# Designing a minibinder for a Streptomyces SCP2 domain

An arginine stands beside a largely hydrophobic patch on our target, an SCP2 sterol-binding domain-containing protein from Streptomyces.

Target sequence: MTDVDTGYARLATLIRATPDSGLNAALAAGPGGLDTALDTVFAHMASLVDPDRVKGEKGVFQYEITTDEGVKSRWLRVENDTCVAGRGTDDGADITIGIRLADLARLATGQLSGQRAFVTGRMKLKGNAMFGLKLGQWFRRD

Starting binder, 65 residues: LHITPEGKKFIREAIKEFKKGELSFEMVANFGFELSKDVGREIYEEAVRKGSKKLMVEFLKILLQ

This is the structural model for those sequences.
């Protein structure tokens, strides 16, 4: 159990209690604002990687998140049997994921399926879209 | 379930790559799991139970209808 998991549990509770229309304000109102909330969400997502499933794999997932404060850029990098999150744009991204903040929050908490979000247009994929299938295999939610 | 033209294009490509052996059964089954809750559930579940590539392709084609 890590400090990331403790901070994420608080955010997950908030997200589940908040309708989509209120999520921008709710996440921005917390300590450190929206940027800190996103740091916590992305650290949690990185912590879900299965080391056995990413063995010998590498890849970069770029996120462009539409928020009331503008577009926030974040990435997840899988390499060396681990996953690291970061701010900004990684030029080496294999796939770029466009998504609204509320939908990202629902993905992170398991309230929205990534596969459903993509095929219904709530999540946009650019680049190697077939690479995106690895997202569901490398990151287990059980 | 309202699949966009972009989503349908992706599914057509996935069928093509799956038939070519470029996608594992597990990758395709994982992609299809949540979608099967809306349509094609029985065929999806049978495809997974049997490990049947043919039935999994049939499921993906239902998503295109």
């Amino acid at each position: 159990m890590t400090d990331v998991d403790t901070g994420y549990a608080r955010l997950a509770t908030l997200i589940r209690a908040t309708p989509d229309s209120g999520l921008n304000a709710a996440l921005a109102a917390g300590p450190g604002g929206l940027d800190t909330a996103l740091d916590t969400v992305f650290a949690h997502m990185a912590s879900l990687v299965d080391p056995d499933r990413v063995k010998g794999e590498k890849g970069v997932f770029q996120y462009e998140i539409t928020t009331d404060e503008g577009v926030k850029s974040r990435w997840l990098r899988v390499e060396n049997d681990t996953c690291v999150a970061g701010r900004g744009t990684d030029d080496g991204a294999d796939i770029t994921i466009g998504i609204r903040l509320a939908d990202l929050a629902r993905l992170a908490t398991g309230q929205l399926s990534g596969q459903r979000a993509f095929v219904t247009g709530r999540m946009k994929l650019k680049g190697n879209a077939m690479f995106g299938l690895k997202l569901g295999q490398w990151f287990r939610r059980d | 379930l309202h699949i966009t033209p972009e989503g349908k294009k992706f599914i057509r490509e996935a069928i093509k790559e799956f038939k070519k052996g470029e996608l594992s059964f597990e990758m395709v089954a994982n992609f299809g799991f949540e979608l099967s809750k809306d349509v094609g559930r029985e065929i999806y579940e049978e495809a997974v139970r049997k490990g049947s590539k043919k039935l999994m392709v049939e499921f993906l084609k239902i998503l295109l209808q």

That arginine is the target's Arg116, and the patch includes Phe118, Val119, Met130 and Leu133. All structures and outcomes here are computed predictions, with no measurements behind them.

Each candidate is compared with the parent sequence, the best design so far. Substitutions are always in the binder; Arg53 and all residues numbered above 100 belong to the target.

## Candidate 1

We put histidine in place of Leu1, methionine of Ile3, aspartate of Glu6 and serine of Glu26. Ile3 rests on Val119, and Glu26 forms a salt bridge with Arg53. Is this predicted to strengthen or weaken binding?

Result: Predicted to weaken it. Met3 still meets Val119, while Ser26 trades the bridge for a hydrogen bond to Gln137. That may be a poor exchange, though four substitutions share the outcome.

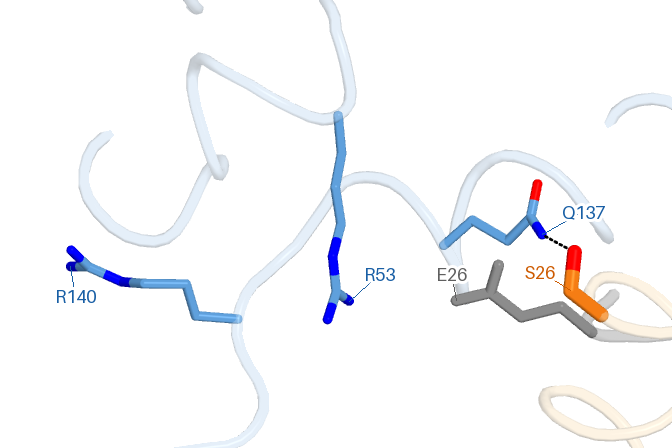
Serine in place of Glu26 near Arg53, Gln137 and Arg140, with the old side chain gray, the new orange and target residues blue. Only one of the repeated predictions is pictured each time, with dashes for its possible hydrogen bonds; the text counts only contacts that most of the models share.

## Candidate 2

Would alanine in place of Gly7, which grazes Val119 from the first helix, make the binder better?

Result: Probably, yes, and Ala7 joins the parent sequence. Its methyl group settles against Val119, likely filling a small gap, and alanine also favors a helix more than glycine does.

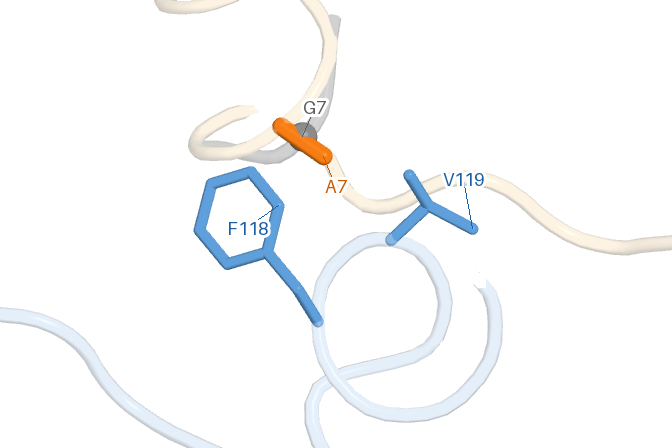
Alanine in place of Gly7, beside Phe118 and Val119.

## Candidate 3

Take proline in place of Leu1, phenylalanine of Leu23, glutamine of Glu34 and glycine of Leu35. Leu23 contacts Met130 and Leu133, Glu34 meets Ser113 and Arg116, and Leu35 meets Gln115 and Val119. Is the association less stable?

Result: Yes, much less in the prediction, with no reliable placement on the target. Gly35 may both remove packing and loosen the second helix.

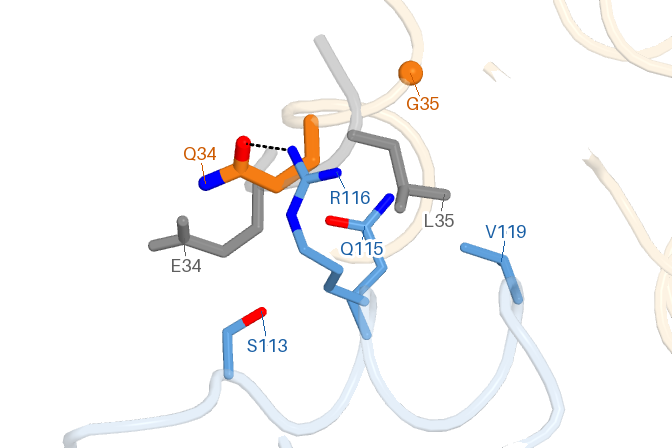
Glutamine in place of Glu34 and glycine of Leu35, near Ser113, Gln115, Arg116 and Val119.

## Candidate 4

True or false: valine in place of Leu1, leucine of Ile3 and tyrosine of Leu23 would cost binding. Ile3 touches Val119; Leu23 touches Met130 and Leu133.

Result: True, predicted binding drops. Leu3 and Tyr23 keep those partners, but the binder's Phe10 and Glu13 lose Met130. Perhaps the larger ring displaces them.

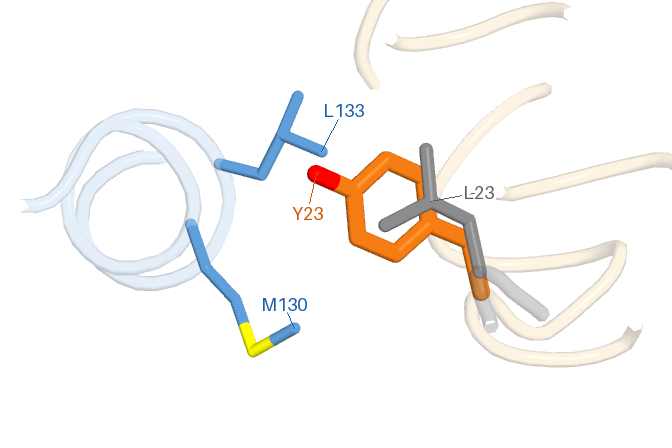
Tyrosine in place of Leu23, beside Met130 and Leu133.

## Candidate 5

Now try isoleucine in place of Leu1, histidine of Phe10, arginine of Ala14 and serine of Asp38. Phe10 nestles among Phe118, Ala129, Met130 and Leu133, while Asp38 pairs with Arg116. Can this candidate out-bind the parent sequence?

Result: No, it is predicted to fall far short, and its position is uncertain. Polar groups facing the hydrophobic patch and a missing salt bridge could each contribute.

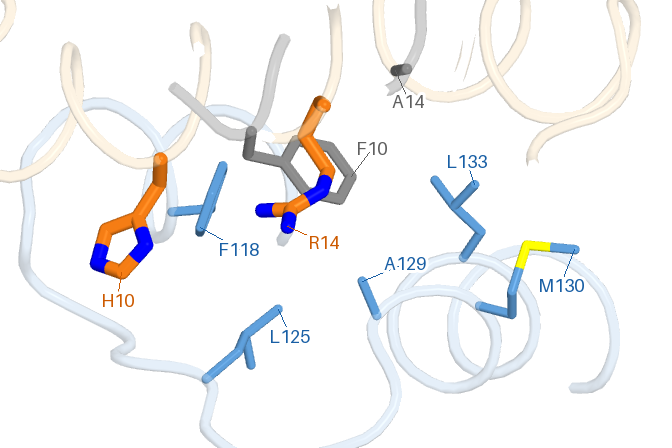
Histidine in place of Phe10 and arginine of Ala14, near Phe118, Ala129, Met130 and Leu133.

## Candidate 6

Consider alanine in place of Leu1, aspartate of Glu26, isoleucine of Glu34 and methionine of Leu35. The last three contact Arg53, Ser113 with Arg116, and Gln115 with Val119, respectively. Should binding strengthen or weaken?

Result: It is predicted to weaken sharply. Asp26 loses the Arg53 bridge, but Ile34 keeps the backbone hydrogen bond to Arg116 and Met35 still reaches Val119. The contacts hardly explain so large a drop.

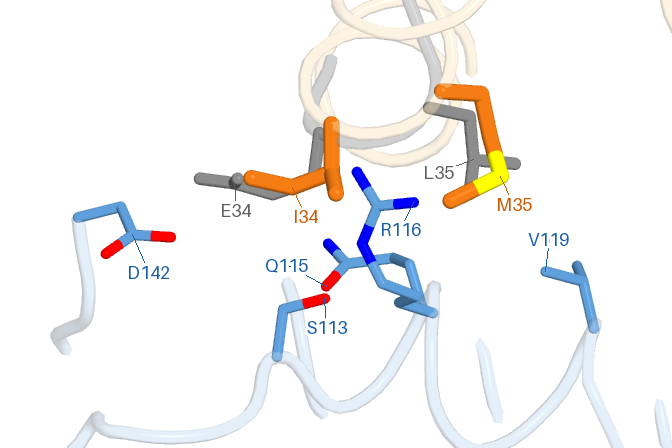
Isoleucine in place of Glu34 and methionine of Leu35, near Ser113, Gln115, Arg116 and Val119.

## Candidate 7

Would alanine in place of Phe10, glycine of Leu23, tryptophan of Phe31 and aspartate of Glu34 improve the binder? The first three all touch Leu133, and Glu34 lies against Ser113.

Result: Probably not; it looks far worse, with no dependable bound structure. Shrinking positions 10 and 23 plausibly strips away too much hydrophobic surface. Tryptophan's own effect cannot be separated out.

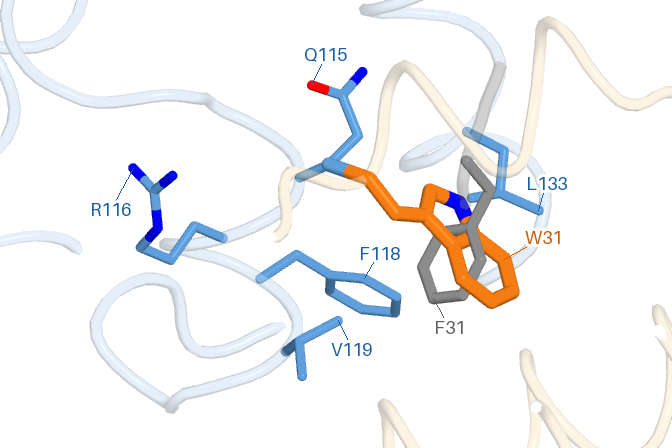
Tryptophan in place of Phe31, near Gln115, Phe118, Val119 and Leu133.

## Candidate 8

Next come lysine in place of His2, methionine of Ala14 and glutamate of Lys37. His2 brushes Val119 and Thr120, Ala14 brushes Met130, and Lys37 has no lasting partner. Does the association become less stable?

Result: No, it is predicted to become more stable, and all three carry forward. Met14 reaches Leu133, Glu37 forms a salt bridge with Arg116, and Lys2 remains peripheral. Added packing and better-matched charge may both help.

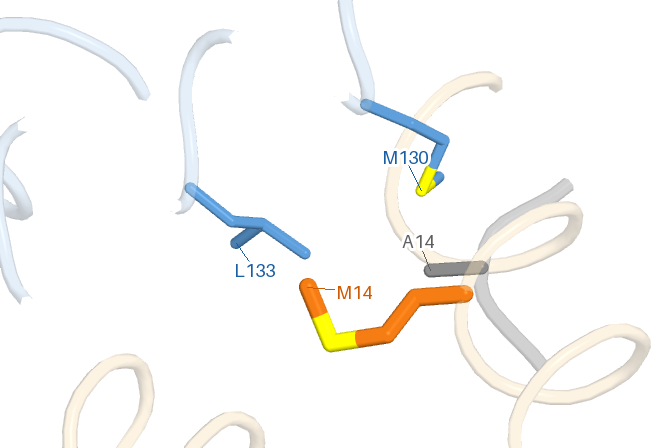
Methionine in place of Ala14, beside Met130 and Leu133.

## Candidate 9

True or false: glutamate in place of Pro5, which has no regular target contact, would cost binding.

Result: False; predicted binding is about the same, and the parent sequence stays. Glu5 finds no partner either, which probably explains the tie.

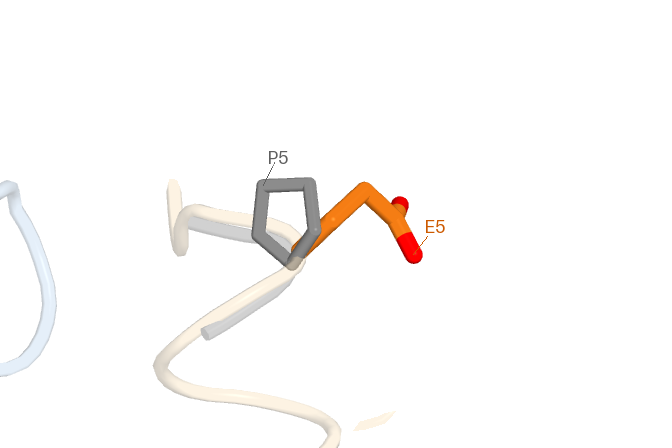
Glutamate in place of Pro5, with no target residue close enough to draw.

## Candidate 10

Try valine in place of Leu1, methionine of Asn30, tryptophan of Phe31 and glycine of Asp38. Asn30 hydrogen-bonds to the Gly136 backbone, Phe31 touches Val119 and Leu133, and Asp38 pairs with Arg116. Can this beat the parent sequence?

Result: No, the prediction is far poorer and gives no trustworthy arrangement. Met30 and Gly38 cannot make the old polar side-chain links, a possible cause.

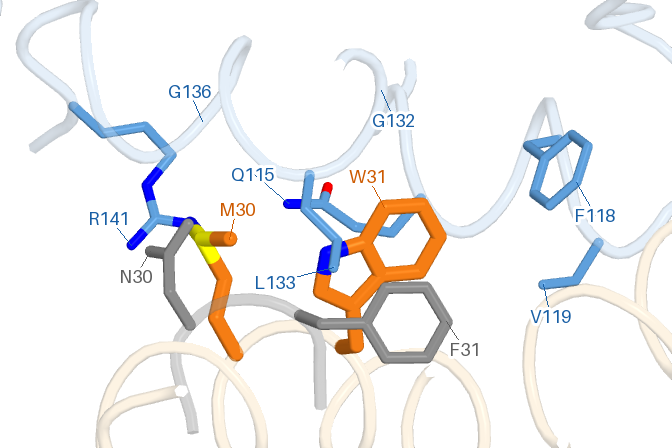
Tryptophan in place of Phe31 and methionine of Asn30, near Val119, Leu133 and Gly136.

## Candidate 11

Put glutamate in place of Ile3, methionine of Leu23, glutamine of Glu26 and histidine of Phe31. The old residues touch Val119, Leu133 or both, except Glu26, which pairs with Arg53. Is binding expected to strengthen or weaken?

Result: Expected to weaken greatly, with no clear docking position. Glu3 and His31 may be too polar for the surface around Val119.

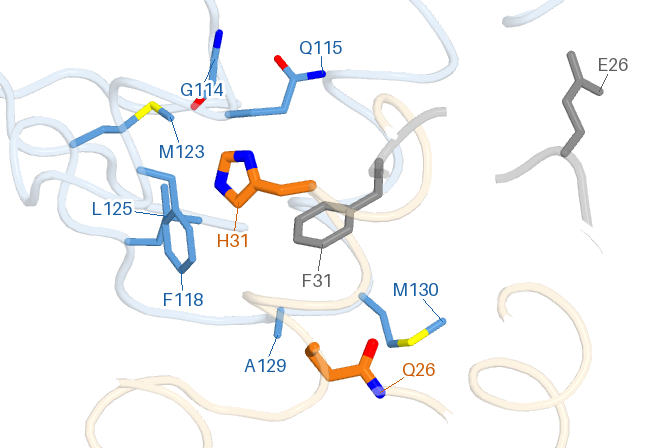
Histidine in place of Phe31 and glutamine of Glu26, with Gln115, Phe118 and Met130 among the target residues shown.

## Candidate 12

Would glutamate in place of Met27, which leans on Leu133, make a better binder?

Result: Probably not; it looks unchanged and is not kept. Glu27 forms a salt bridge with Lys134 and lies against Gln137, apparently offsetting the lost hydrophobic contact.

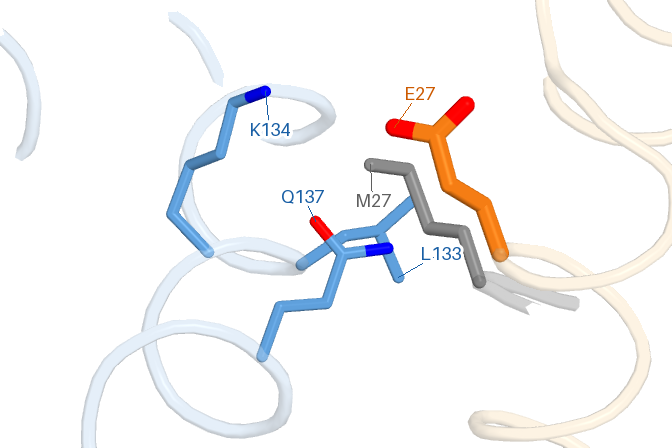
Glutamate in place of Met27, near Leu133, Lys134 and Gln137.

## Candidate 13

Glu34 now hydrogen-bonds to Ser113, pairs with Arg141 and bonds to Arg116 through the backbone. Does phenylalanine in place of Glu34 destabilize the association?

Result: Yes, predicted stability falls. The ring lies against Ser113 and Arg141 and the backbone bond survives, but both polar side-chain links vanish. Packing seems an inadequate replacement.

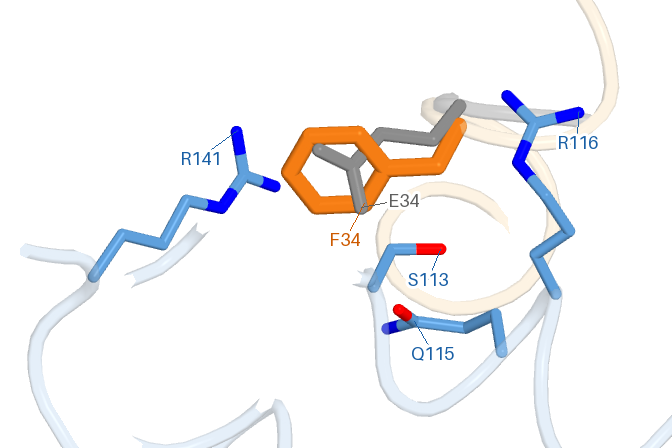
Phenylalanine in place of Glu34, near Ser113, Arg116 and Arg141.

## Candidate 14

True or false: glycine in place of Ala7, arginine of Glu26, histidine of Phe33 and aspartate of Glu37 would cost binding. Ala7 meets Phe118 and Val119, Phe33 grazes Arg141, and the glutamates pair with Arg53 and Arg116, respectively.

Result: True, the predicted loss is large. Gly7 only skims Val119, and both salt bridges disappear. Aspartate keeps the charge at position 37 but may be too short.

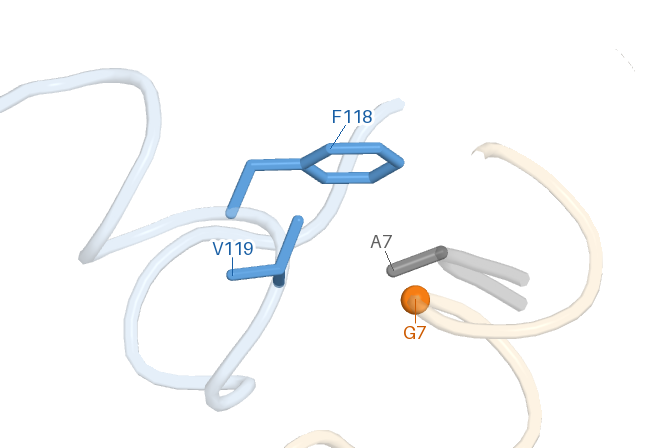
Glycine in place of Ala7, beside Phe118 and Val119.

## Candidate 15

Take proline in place of Ile3, leucine of Ala7, methionine of Phe10 and phenylalanine of Asn30. The first three cover the hydrophobic patch, and Asn30 bonds to Gly136. Can this candidate out-bind the parent sequence?

Result: No, it is predicted to trail badly, without a credible bound position. Leucine may overfill the space that suits alanine, though any of the four could contribute.

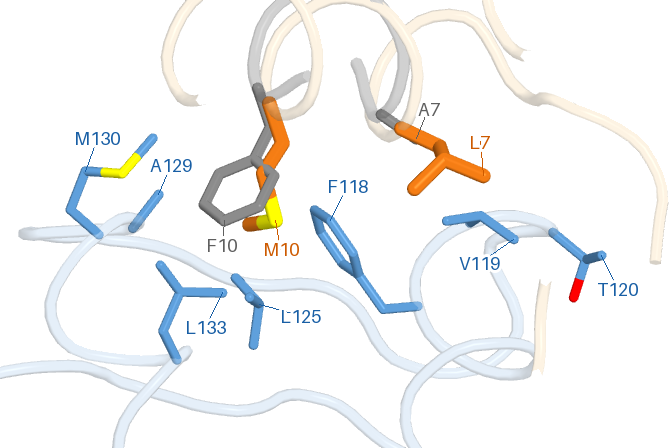
Methionine in place of Phe10 and leucine of Ala7, laid onto the earlier design's pose near Phe118, Val119, Met130 and Leu133.

## Candidate 16

Is phenylalanine in place of Asp38, a salt-bridge partner of Arg116, predicted to strengthen or weaken binding?

Result: Predicted to weaken it. Phe38 rests against Arg116, but the bridge goes, along with that arginine's contacts to Glu34 and Leu35. The acid may help hold Arg116 in position for its neighbors.

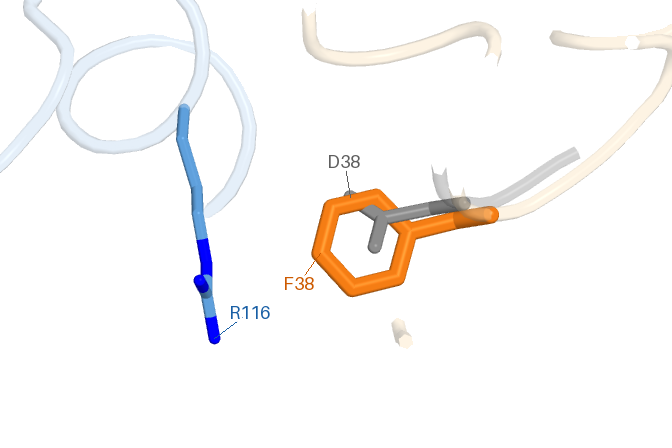
Phenylalanine in place of Asp38, beside Arg116.

## Candidate 17

Would lysine in place of Glu17, glutamate of Met27, glutamine of Asn30 and tryptophan of Phe31 improve the binder? Glu17 has no stable partner, Met27 touches Leu133, Asn30 bonds to Gly136, and Phe31 touches Val119 and Leu133.

Result: Probably, yes, and all four are kept. Lys17 lies along Met130, Glu27 hydrogen-bonds to Gln137, Gln30 preserves the Gly136 bond, and Trp31 adds Gln115 to the old ring's partners. Broader coverage may outweigh the loss of Glu26's bridge to Arg53. No single substitution earns the credit, but the poor showing of candidates 7 and 10 evidently does not rule out tryptophan.

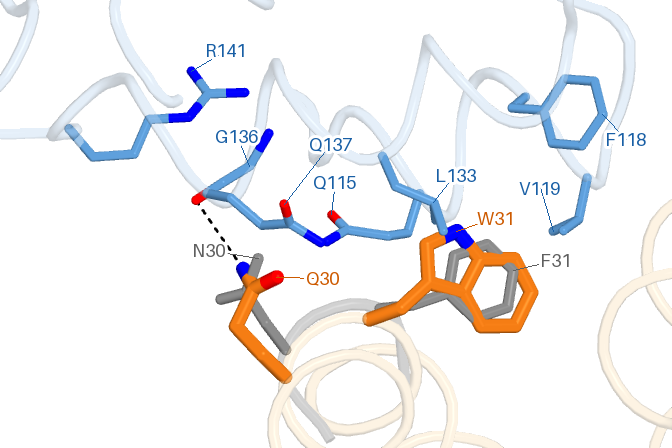
Tryptophan in place of Phe31 and glutamine of Asn30, near Gln115, Val119, Leu133 and Gly136.

## What this target wants

Candidate 17 is the best overall, combining its substitutions with those of candidates 2 and 8. It is predicted to bind far better than the starting design, with a confidently modelled interface.

Final sequence: LKITPEAKKFIREMIKKFKKGELSFEEVAQWGFELSEDVGREIYEEAVRKGSKKLMVEFLKILLQ

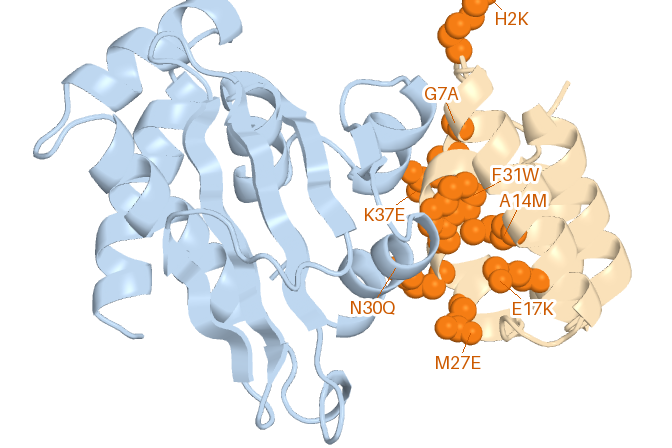
The final complex, with the target pale blue, the binder pale orange and side chains that differ from the start as orange spheres.

The predictions favor hydrophobic cover for the target's Phe118, Val119, Met130 and Leu133. The binder supplies it with a small alanine at position 7, aromatic rings at 10 and 31, and Ile3, Met14, Leu23 and Leu35 around them, while Thr4 adds a backbone hydrogen bond to Val119.

At the rim they favor polar partners: Glu37 and Asp38 for Arg116, Glu34 for Ser113, and an amide at position 30 for the Gly136 backbone. Positions 5 and 27 tolerate glutamate.

They disfavor glycine at position 7 and phenylalanine at 34 or 38. Shrinking the central hydrophobic side chains or making them polar also looks unwise, although that evidence comes only from combined substitutions.